The target is a DUF2513 domain-containing protein from Hyphomicrobiales, and the sequence used here may be just one domain of it. Its binding site consists mostly of two loop regions, bordered by a stretch of helix and a short strand. The binder is an 82-residue minibinder that meets this site with its first two helices and the loop between them.

Target sequence: MKRDMDLVRKILIAIENSVDDEPGTIDLPHDDYNDVTVFQHVRLMHEGNLIHAVEGRGFDKSAPWYPHSLTWHGHDFLDAVRDDAIWARVRMREKESGYTLPLEGLYQLAIFELNNKLGLIGG

Starting binder sequence: SDEEFLELFREQLEELKLFARRRRMAYVRYYARSIAEGIRELGFRPEDFEEPVPEPEDPEEFERAVRAAEEAYRVVERRLRQ

On the target, one loop region runs from about Asp20 to His30 and the other from Arg57 to Pro64. The helix contributes Asp35, Val38 and Phe39, and the strand carries Tyr66.

Every structure here, and every gain, loss or lack of change in binding, is a computational estimate rather than a measurement. Each trial makes one substitution in the binder and is compared with the parent sequence, meaning the best design up to that point.

## Trial 1: Arg22Trp

Arg22Trp leaves predicted binding unchanged. In the binder's first helix, Arg22 forms a salt bridge with target Glu22 and a hydrogen bond to the backbone of target Pro23. Tryptophan gives up both and lies against target Gly24 and Thr25 instead. The new packing may roughly repay the lost polar contacts. The parent sequence keeps arginine.

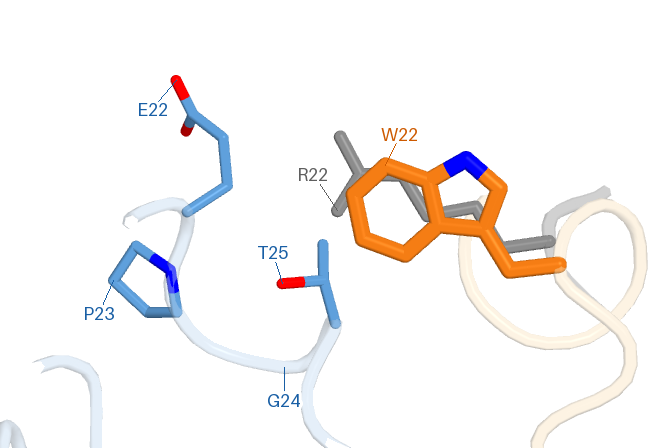
Arg22Trp near target Glu22, Pro23, Gly24 and Thr25, with the old side chain in gray, the new one in orange and target residues in blue. In every panel, a dashed line is a polar contact in that particular model; only those that persist from model to model count as bonds in the text.

## Trial 2: Arg24Ser

With Arg24Ser, the design is predicted to bind more weakly. From the loop between the binder's helices, Arg24 hydrogen-bonds to the target backbone at Gly24, Thr25 and Ile26 and pairs with target Asp27. Serine makes no lasting contact, probably because it is too short to span the gap, and is not kept.

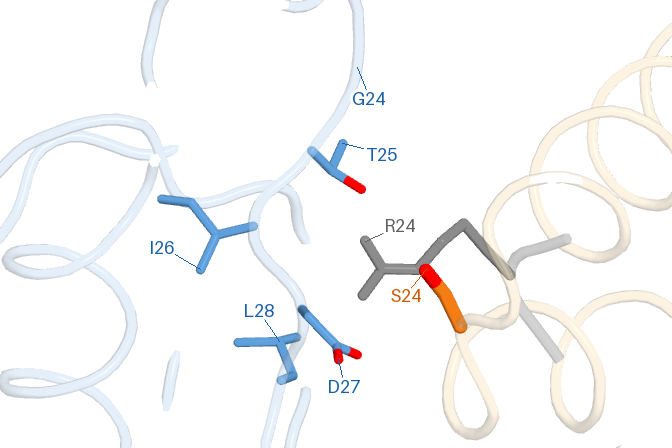
Arg24Ser beside the target loop from Gly24 to Leu28.

## Trial 3: Ser34Trp

Ser34Trp greatly reduces predicted binding. Ser34, in the binder's second helix, only grazes target Gly58 and Phe59. The tryptophan variant cannot be placed reliably on the target, so its contacts are unknown. A plausible reading is that the helix runs too close to the target loop to admit a large ring. Serine stays.

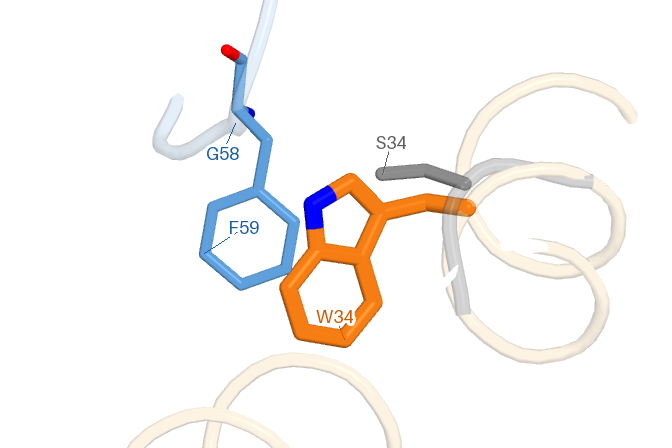
Ser34Trp with target Gly58 and Phe59.

## Trial 4: Tyr31His

Predicted binding is unchanged by Tyr31His. On the binder's second helix, Tyr31 rests against target Pro64 and hydrogen-bonds to target Tyr66 and the Arg57 backbone. Histidine retains only the bond to Tyr66, which suggests that the other contacts are dispensable or are offset by adjustments nearby. Tyrosine remains in the parent sequence.

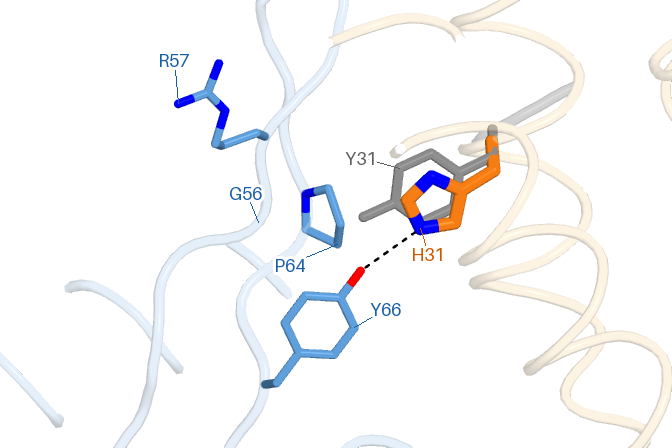
Tyr31His among target Gly56, Arg57, Pro64 and Tyr66.

## Trial 5: Leu8Asn

Leu8Asn makes no appreciable difference to predicted binding. Leu8, in the binder's first helix, covers target Arg57, Gly58 and Phe59, whereas the more polar asparagine touches only Phe59. Meanwhile binder Glu15 gains contact with target Arg57 and a hydrogen bond to target Tyr66, perhaps compensating. Leucine is retained.

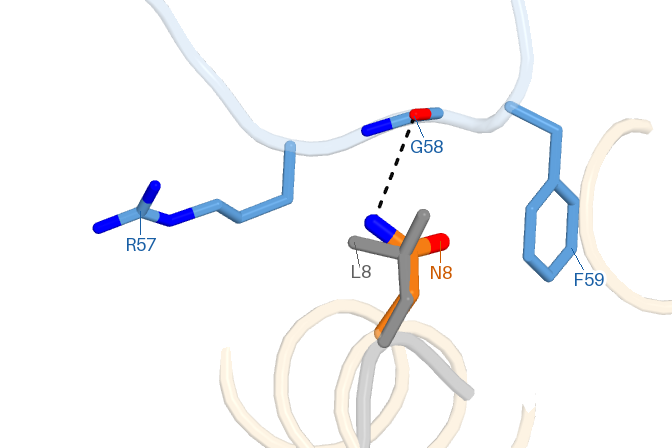
Leu8Asn alongside target Arg57, Gly58 and Phe59.

## Trial 6: Tyr27Arg

The Tyr27Arg variant is predicted to bind far more weakly. Tyr27 projects from the binder's second helix into a largely nonpolar patch formed by target Gly24, Phe39, Pro64 and Tyr66. With arginine, no dependable bound arrangement emerges. Exchanging a flat aromatic ring for a flexible, charged chain probably both spoils the fit and puts charge where it is hard to solvate. The substitution is dropped.

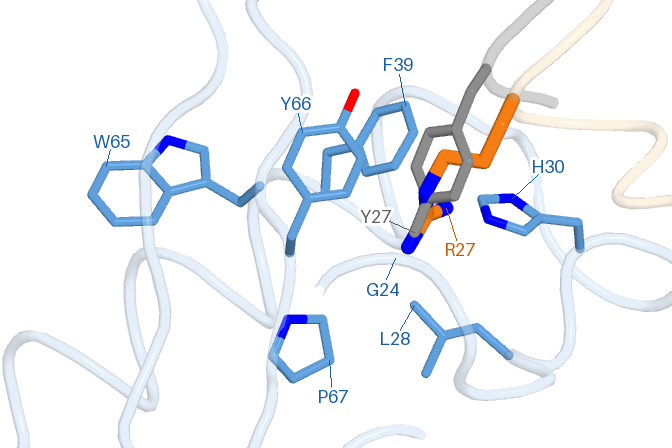
Tyr27Arg with surrounding target residues, including Gly24, Leu28, Phe39 and Tyr66.

## Trial 7: Ser34Asn

Predicted binding is sharply reduced by Ser34Asn. The light contact of binder Ser34 with target Gly58 and Phe59 again gives way to a complex too uncertain to interpret. Asparagine is polar like serine and only modestly larger, so the space here appears to be very tight. The parent sequence keeps serine.

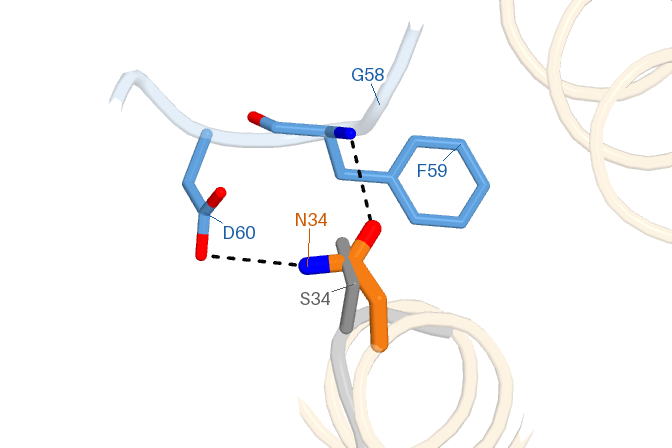
Ser34Asn next to target Gly58, Phe59 and Asp60.

## Trial 8: Glu41Gln

Glu41Gln improves predicted binding. Glu41, farther along the binder's second helix, has no persistent contact with the target, and glutamine only brushes target Phe59. Elsewhere, binder Phe9 gains contact with that phenylalanine, and binder Gln12 and Tyr27 form hydrogen bonds to the target backbone at Phe59 and Trp65, respectively. Some packing around target Arg57 and Gly58 is lost.

The direct contact seems too slight to explain the gain. Removing a negative charge may help the helix settle against a loop that carries target Asp60. This variant becomes the parent sequence.

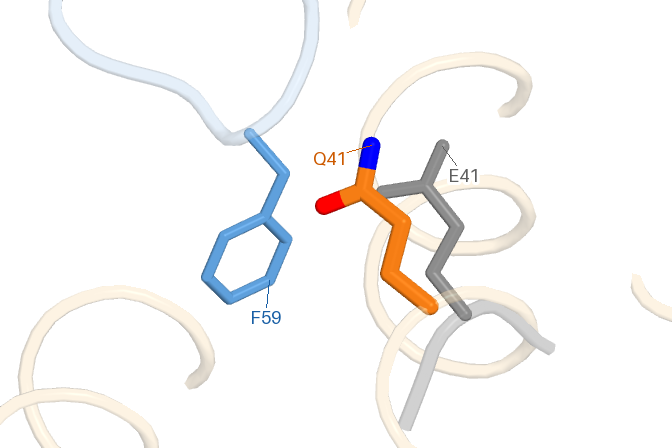
Glu41Gln near target Phe59.

## Trial 9: Gln12Asp

Gln12Asp reduces predicted binding. In this parent sequence, Gln12 of the binder's first helix lies against target Gly58 and Phe59 and hydrogen-bonds to the Phe59 backbone. Aspartate keeps only the packing with Phe59, and binder Ser34 also loses its bond to the backbone of target Asp60. Binder Gln41 picks up a bond to the Phe59 backbone, but in this setting the losses apparently weigh more. Glutamine stays at position 12.

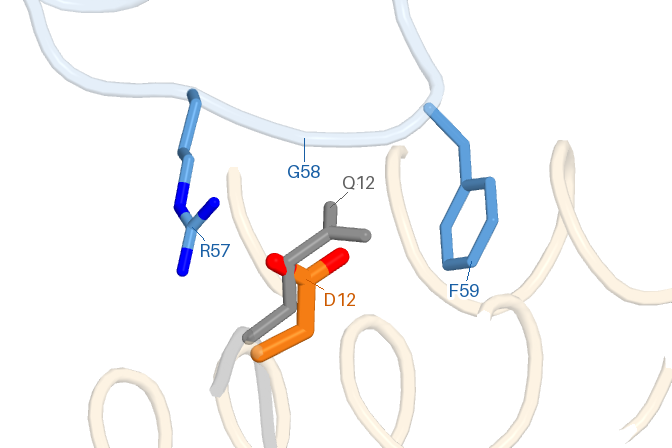
Gln12Asp with target Arg57, Gly58 and Phe59.

## Trial 10: Leu8Asn

Made in the parent sequence containing Gln41, Leu8Asn is predicted to weaken binding. As before, asparagine touches only target Phe59, where leucine also reaches Arg57 and Gly58. This time, although other binder residues gain contact with target Arg57, the new contacts of binder Phe9, Gln12 and Tyr27 from trial 8 disappear. The same substitution may therefore cost more when it disturbs an arrangement the earlier parent lacked. Leucine is kept.

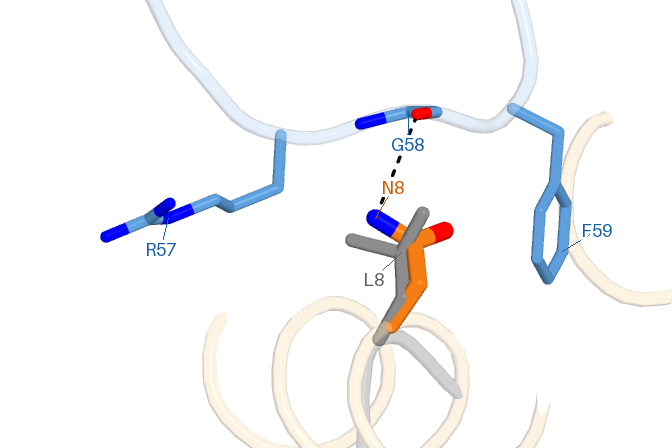
Leu8Asn facing target Arg57, Gly58 and Phe59.

## Trial 11: Ser34Arg

Ser34Arg causes a large reduction in predicted binding. Binder Ser34 now hydrogen-bonds to the target backbone at Phe59 and Asp60. Arginine might seem a natural partner for that aspartate, yet the variant has no trustworthy placement on the target. Aromatic, neutral polar and positively charged replacements all fare similarly, pointing to their greater size as the likely cause. Serine is retained.

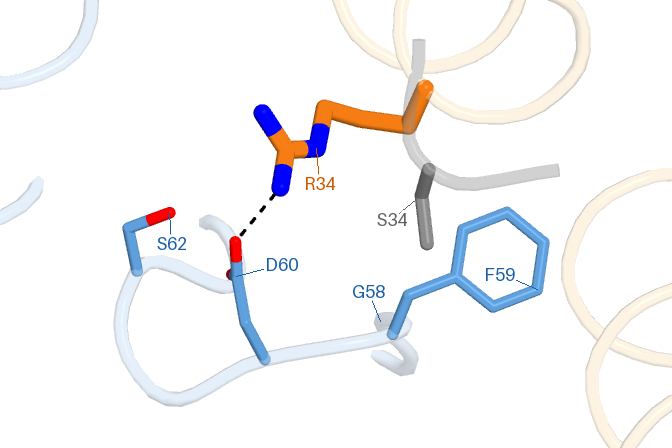
Ser34Arg beside target Gly58, Phe59, Asp60 and Ser62.

## Trial 12: Ala26Leu

With Ala26Leu, the design is predicted to bind more tightly. Near the start of the binder's second helix, Ala26 touches only target His30. Leucine extends that contact to target Leu28, Asp35, Val38 and Phe39. It seems to fill a mostly hydrophobic recess that alanine leaves open, shielding nonpolar surface from water.

Contacts shift elsewhere too: binder Gln12 moves its hydrogen bond from the backbone of target Phe59 to that of Arg57. Leu26 joins Gln41 in the parent sequence.

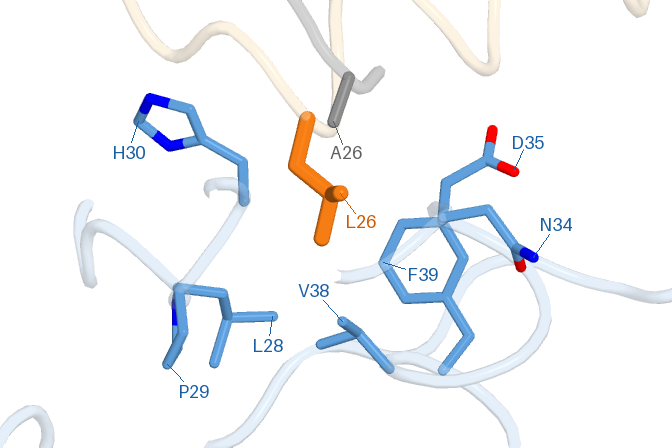
Ala26Leu among target residues including Leu28, His30, Asp35, Val38 and Phe39.

## Trial 13: Met25Leu

Predicted binding stays level with Met25Leu. At this position in the binder's second helix, both side chains rest against target His30, although neighboring binder Leu26 loses its own contact with the histidine. The two similarly sized nonpolar residues appear interchangeable, and methionine remains.

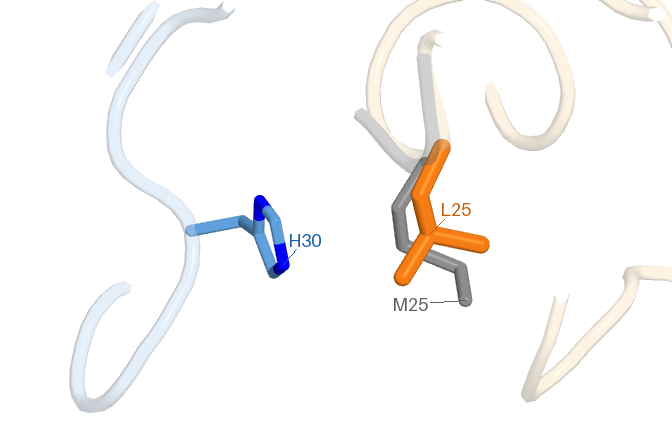
Met25Leu next to target His30.

## Trial 14: Tyr31Gln

Tyr31Gln leaves predicted binding essentially unchanged. Binder Tyr31 now contributes just a hydrogen bond to target Tyr66, which glutamine preserves, while binder Glu15 gains a bond to the same residue. Together with the histidine result, this suggests that a hydrogen-bonding group matters more here than an aromatic ring. The parent sequence keeps tyrosine.

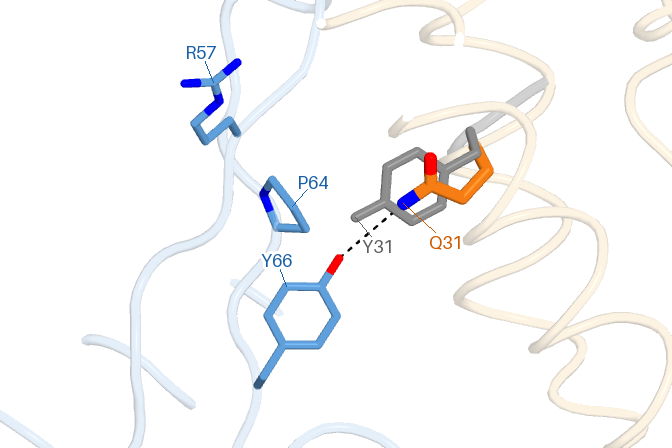
Tyr31Gln with target Arg57, Pro64 and Tyr66.

## Trial 15: Gln12Asp

In the parent sequence containing Leu26, Gln12Asp improves predicted binding. Binder Gln12 touches target Phe59 and hydrogen-bonds to the Arg57 backbone, and aspartate keeps only the Phe59 contact. Binder Tyr30 gains packing with target Gly58 and binder Glu37 with target Phe59, while binder Phe9 loses touch with that ring.

The contacts do not fully explain the reversal from trial 9. One possibility is that glutamine is easier to replace once it no longer bonds to the Phe59 backbone, and here binder Ser34 loses no bond either. Asp12 is carried forward.

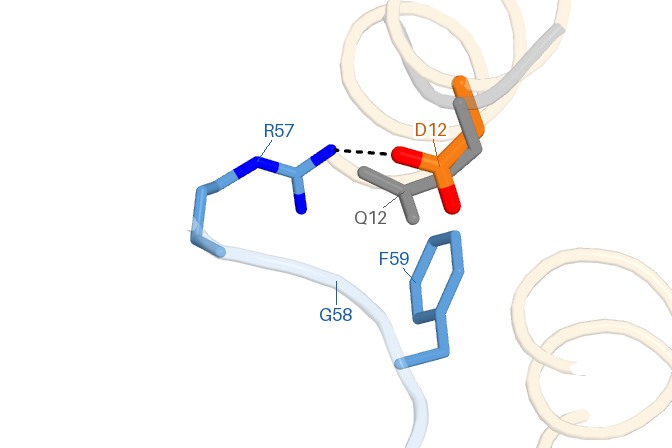
Gln12Asp alongside target Arg57, Gly58 and Phe59.

## Trial 16: Glu11Ile

Predicted binding is reduced by Glu11Ile. Glu11, in the binder's first helix, forms a salt bridge with target Arg57. Isoleucine cannot pair with a charge and makes no stable contact in its place. With no other contact changing, the lost salt bridge is the likely cause, and glutamate stays.

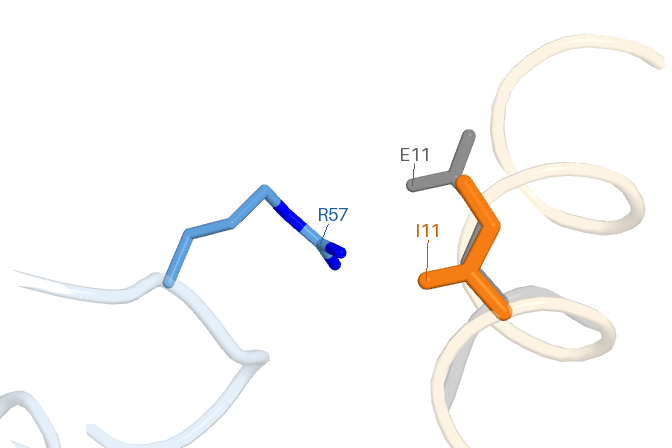
Glu11Ile near target Arg57.

## Trial 17: Tyr30Glu

Tyr30Glu is predicted to make binding much weaker. From the binder's second helix, Tyr30 nestles among target Phe39, Gly58, Asp60, Ala63 and Pro64 and hydrogen-bonds to the Ser62 backbone. Glutamate reaches only Pro64. The disruption spreads: binder Phe5 and Asp12 lose target Phe59, and binder Arg33 loses its salt bridge with target Asp60.

The ring probably anchors this loop, whereas glutamate underfills the space and brings negative charge near Asp60. Tyrosine is retained.

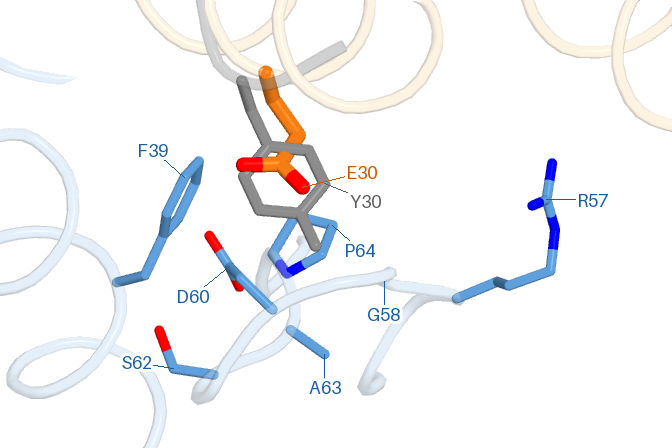
Tyr30Glu among target residues including Phe39, Gly58, Asp60, Ser62, Ala63 and Pro64.

## Trial 18: Arg24Tyr

The Arg24Tyr variant is predicted to bind more weakly. Binder Arg24 now hydrogen-bonds to the backbone of target Thr25 and lies against target Asp27. Tyrosine keeps both contacts and adds packing with target Thr25 and Ile26, so its contacts alone do not explain the decline. Like serine, it removes a positive charge beside an acidic loop, which may matter even without a steady salt bridge. Arginine stays.

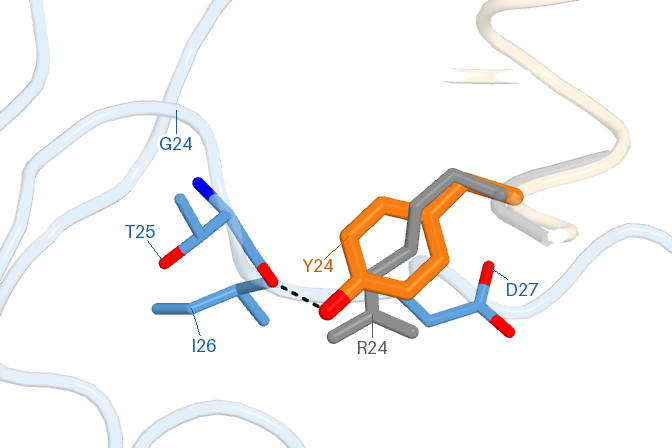
Arg24Tyr beside target Gly24, Thr25, Ile26 and Asp27.

## The resulting design

The best design overall is Gln12Asp/Ala26Leu/Glu41Gln. Its predicted binding is greatly improved over the start, and its interface is modelled with confidence.

Final binder sequence: SDEEFLELFREDLEELKLFARRRRMLYVRYYARSIAEGIRQLGFRPEDFEEPVPEPEDPEEFERAVRAAEEAYRVVERRLRQ

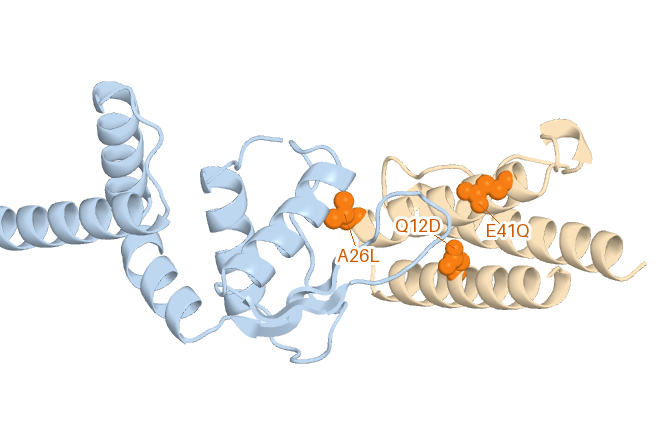
The whole final complex, with the target in pale blue, the binder in pale orange and the side chains that differ from the start as orange spheres.

## What this target wants

The predictions favor a nonpolar core on the binder's second helix. Leucine at position 26 fits against target Leu28, Val38 and Phe39. Tyrosine at 27 meets target Leu28, Phe39 and Tyr66, and tyrosine at 30 lies between target Phe39 and the loop from Gly58 to Pro64. Position 34 favors a small serine that can bond to that loop's backbone.

Around this core, the predictions favor complementary charge, with binder Glu11 facing target Arg57 and binder Arg24 near target Asp27. Binder Arg29 and Arg33 also pair with the target's aspartates, though neither is tested. Near target Phe59, neutral glutamine is preferred to glutamate at binder position 41, and leucine is the safer choice at 8. Aspartate at 12 is favored only in the background containing Leu26. There is more freedom at binder position 22 (arginine or tryptophan), at 25 (methionine or leucine) and at 31, where tyrosine, histidine and glutamine all bond to target Tyr66.

The changes to avoid, by these predictions, are enlarging binder Ser34, replacing binder Tyr27 or Tyr30 with a charged residue, and removing the charge of binder Glu11 or Arg24.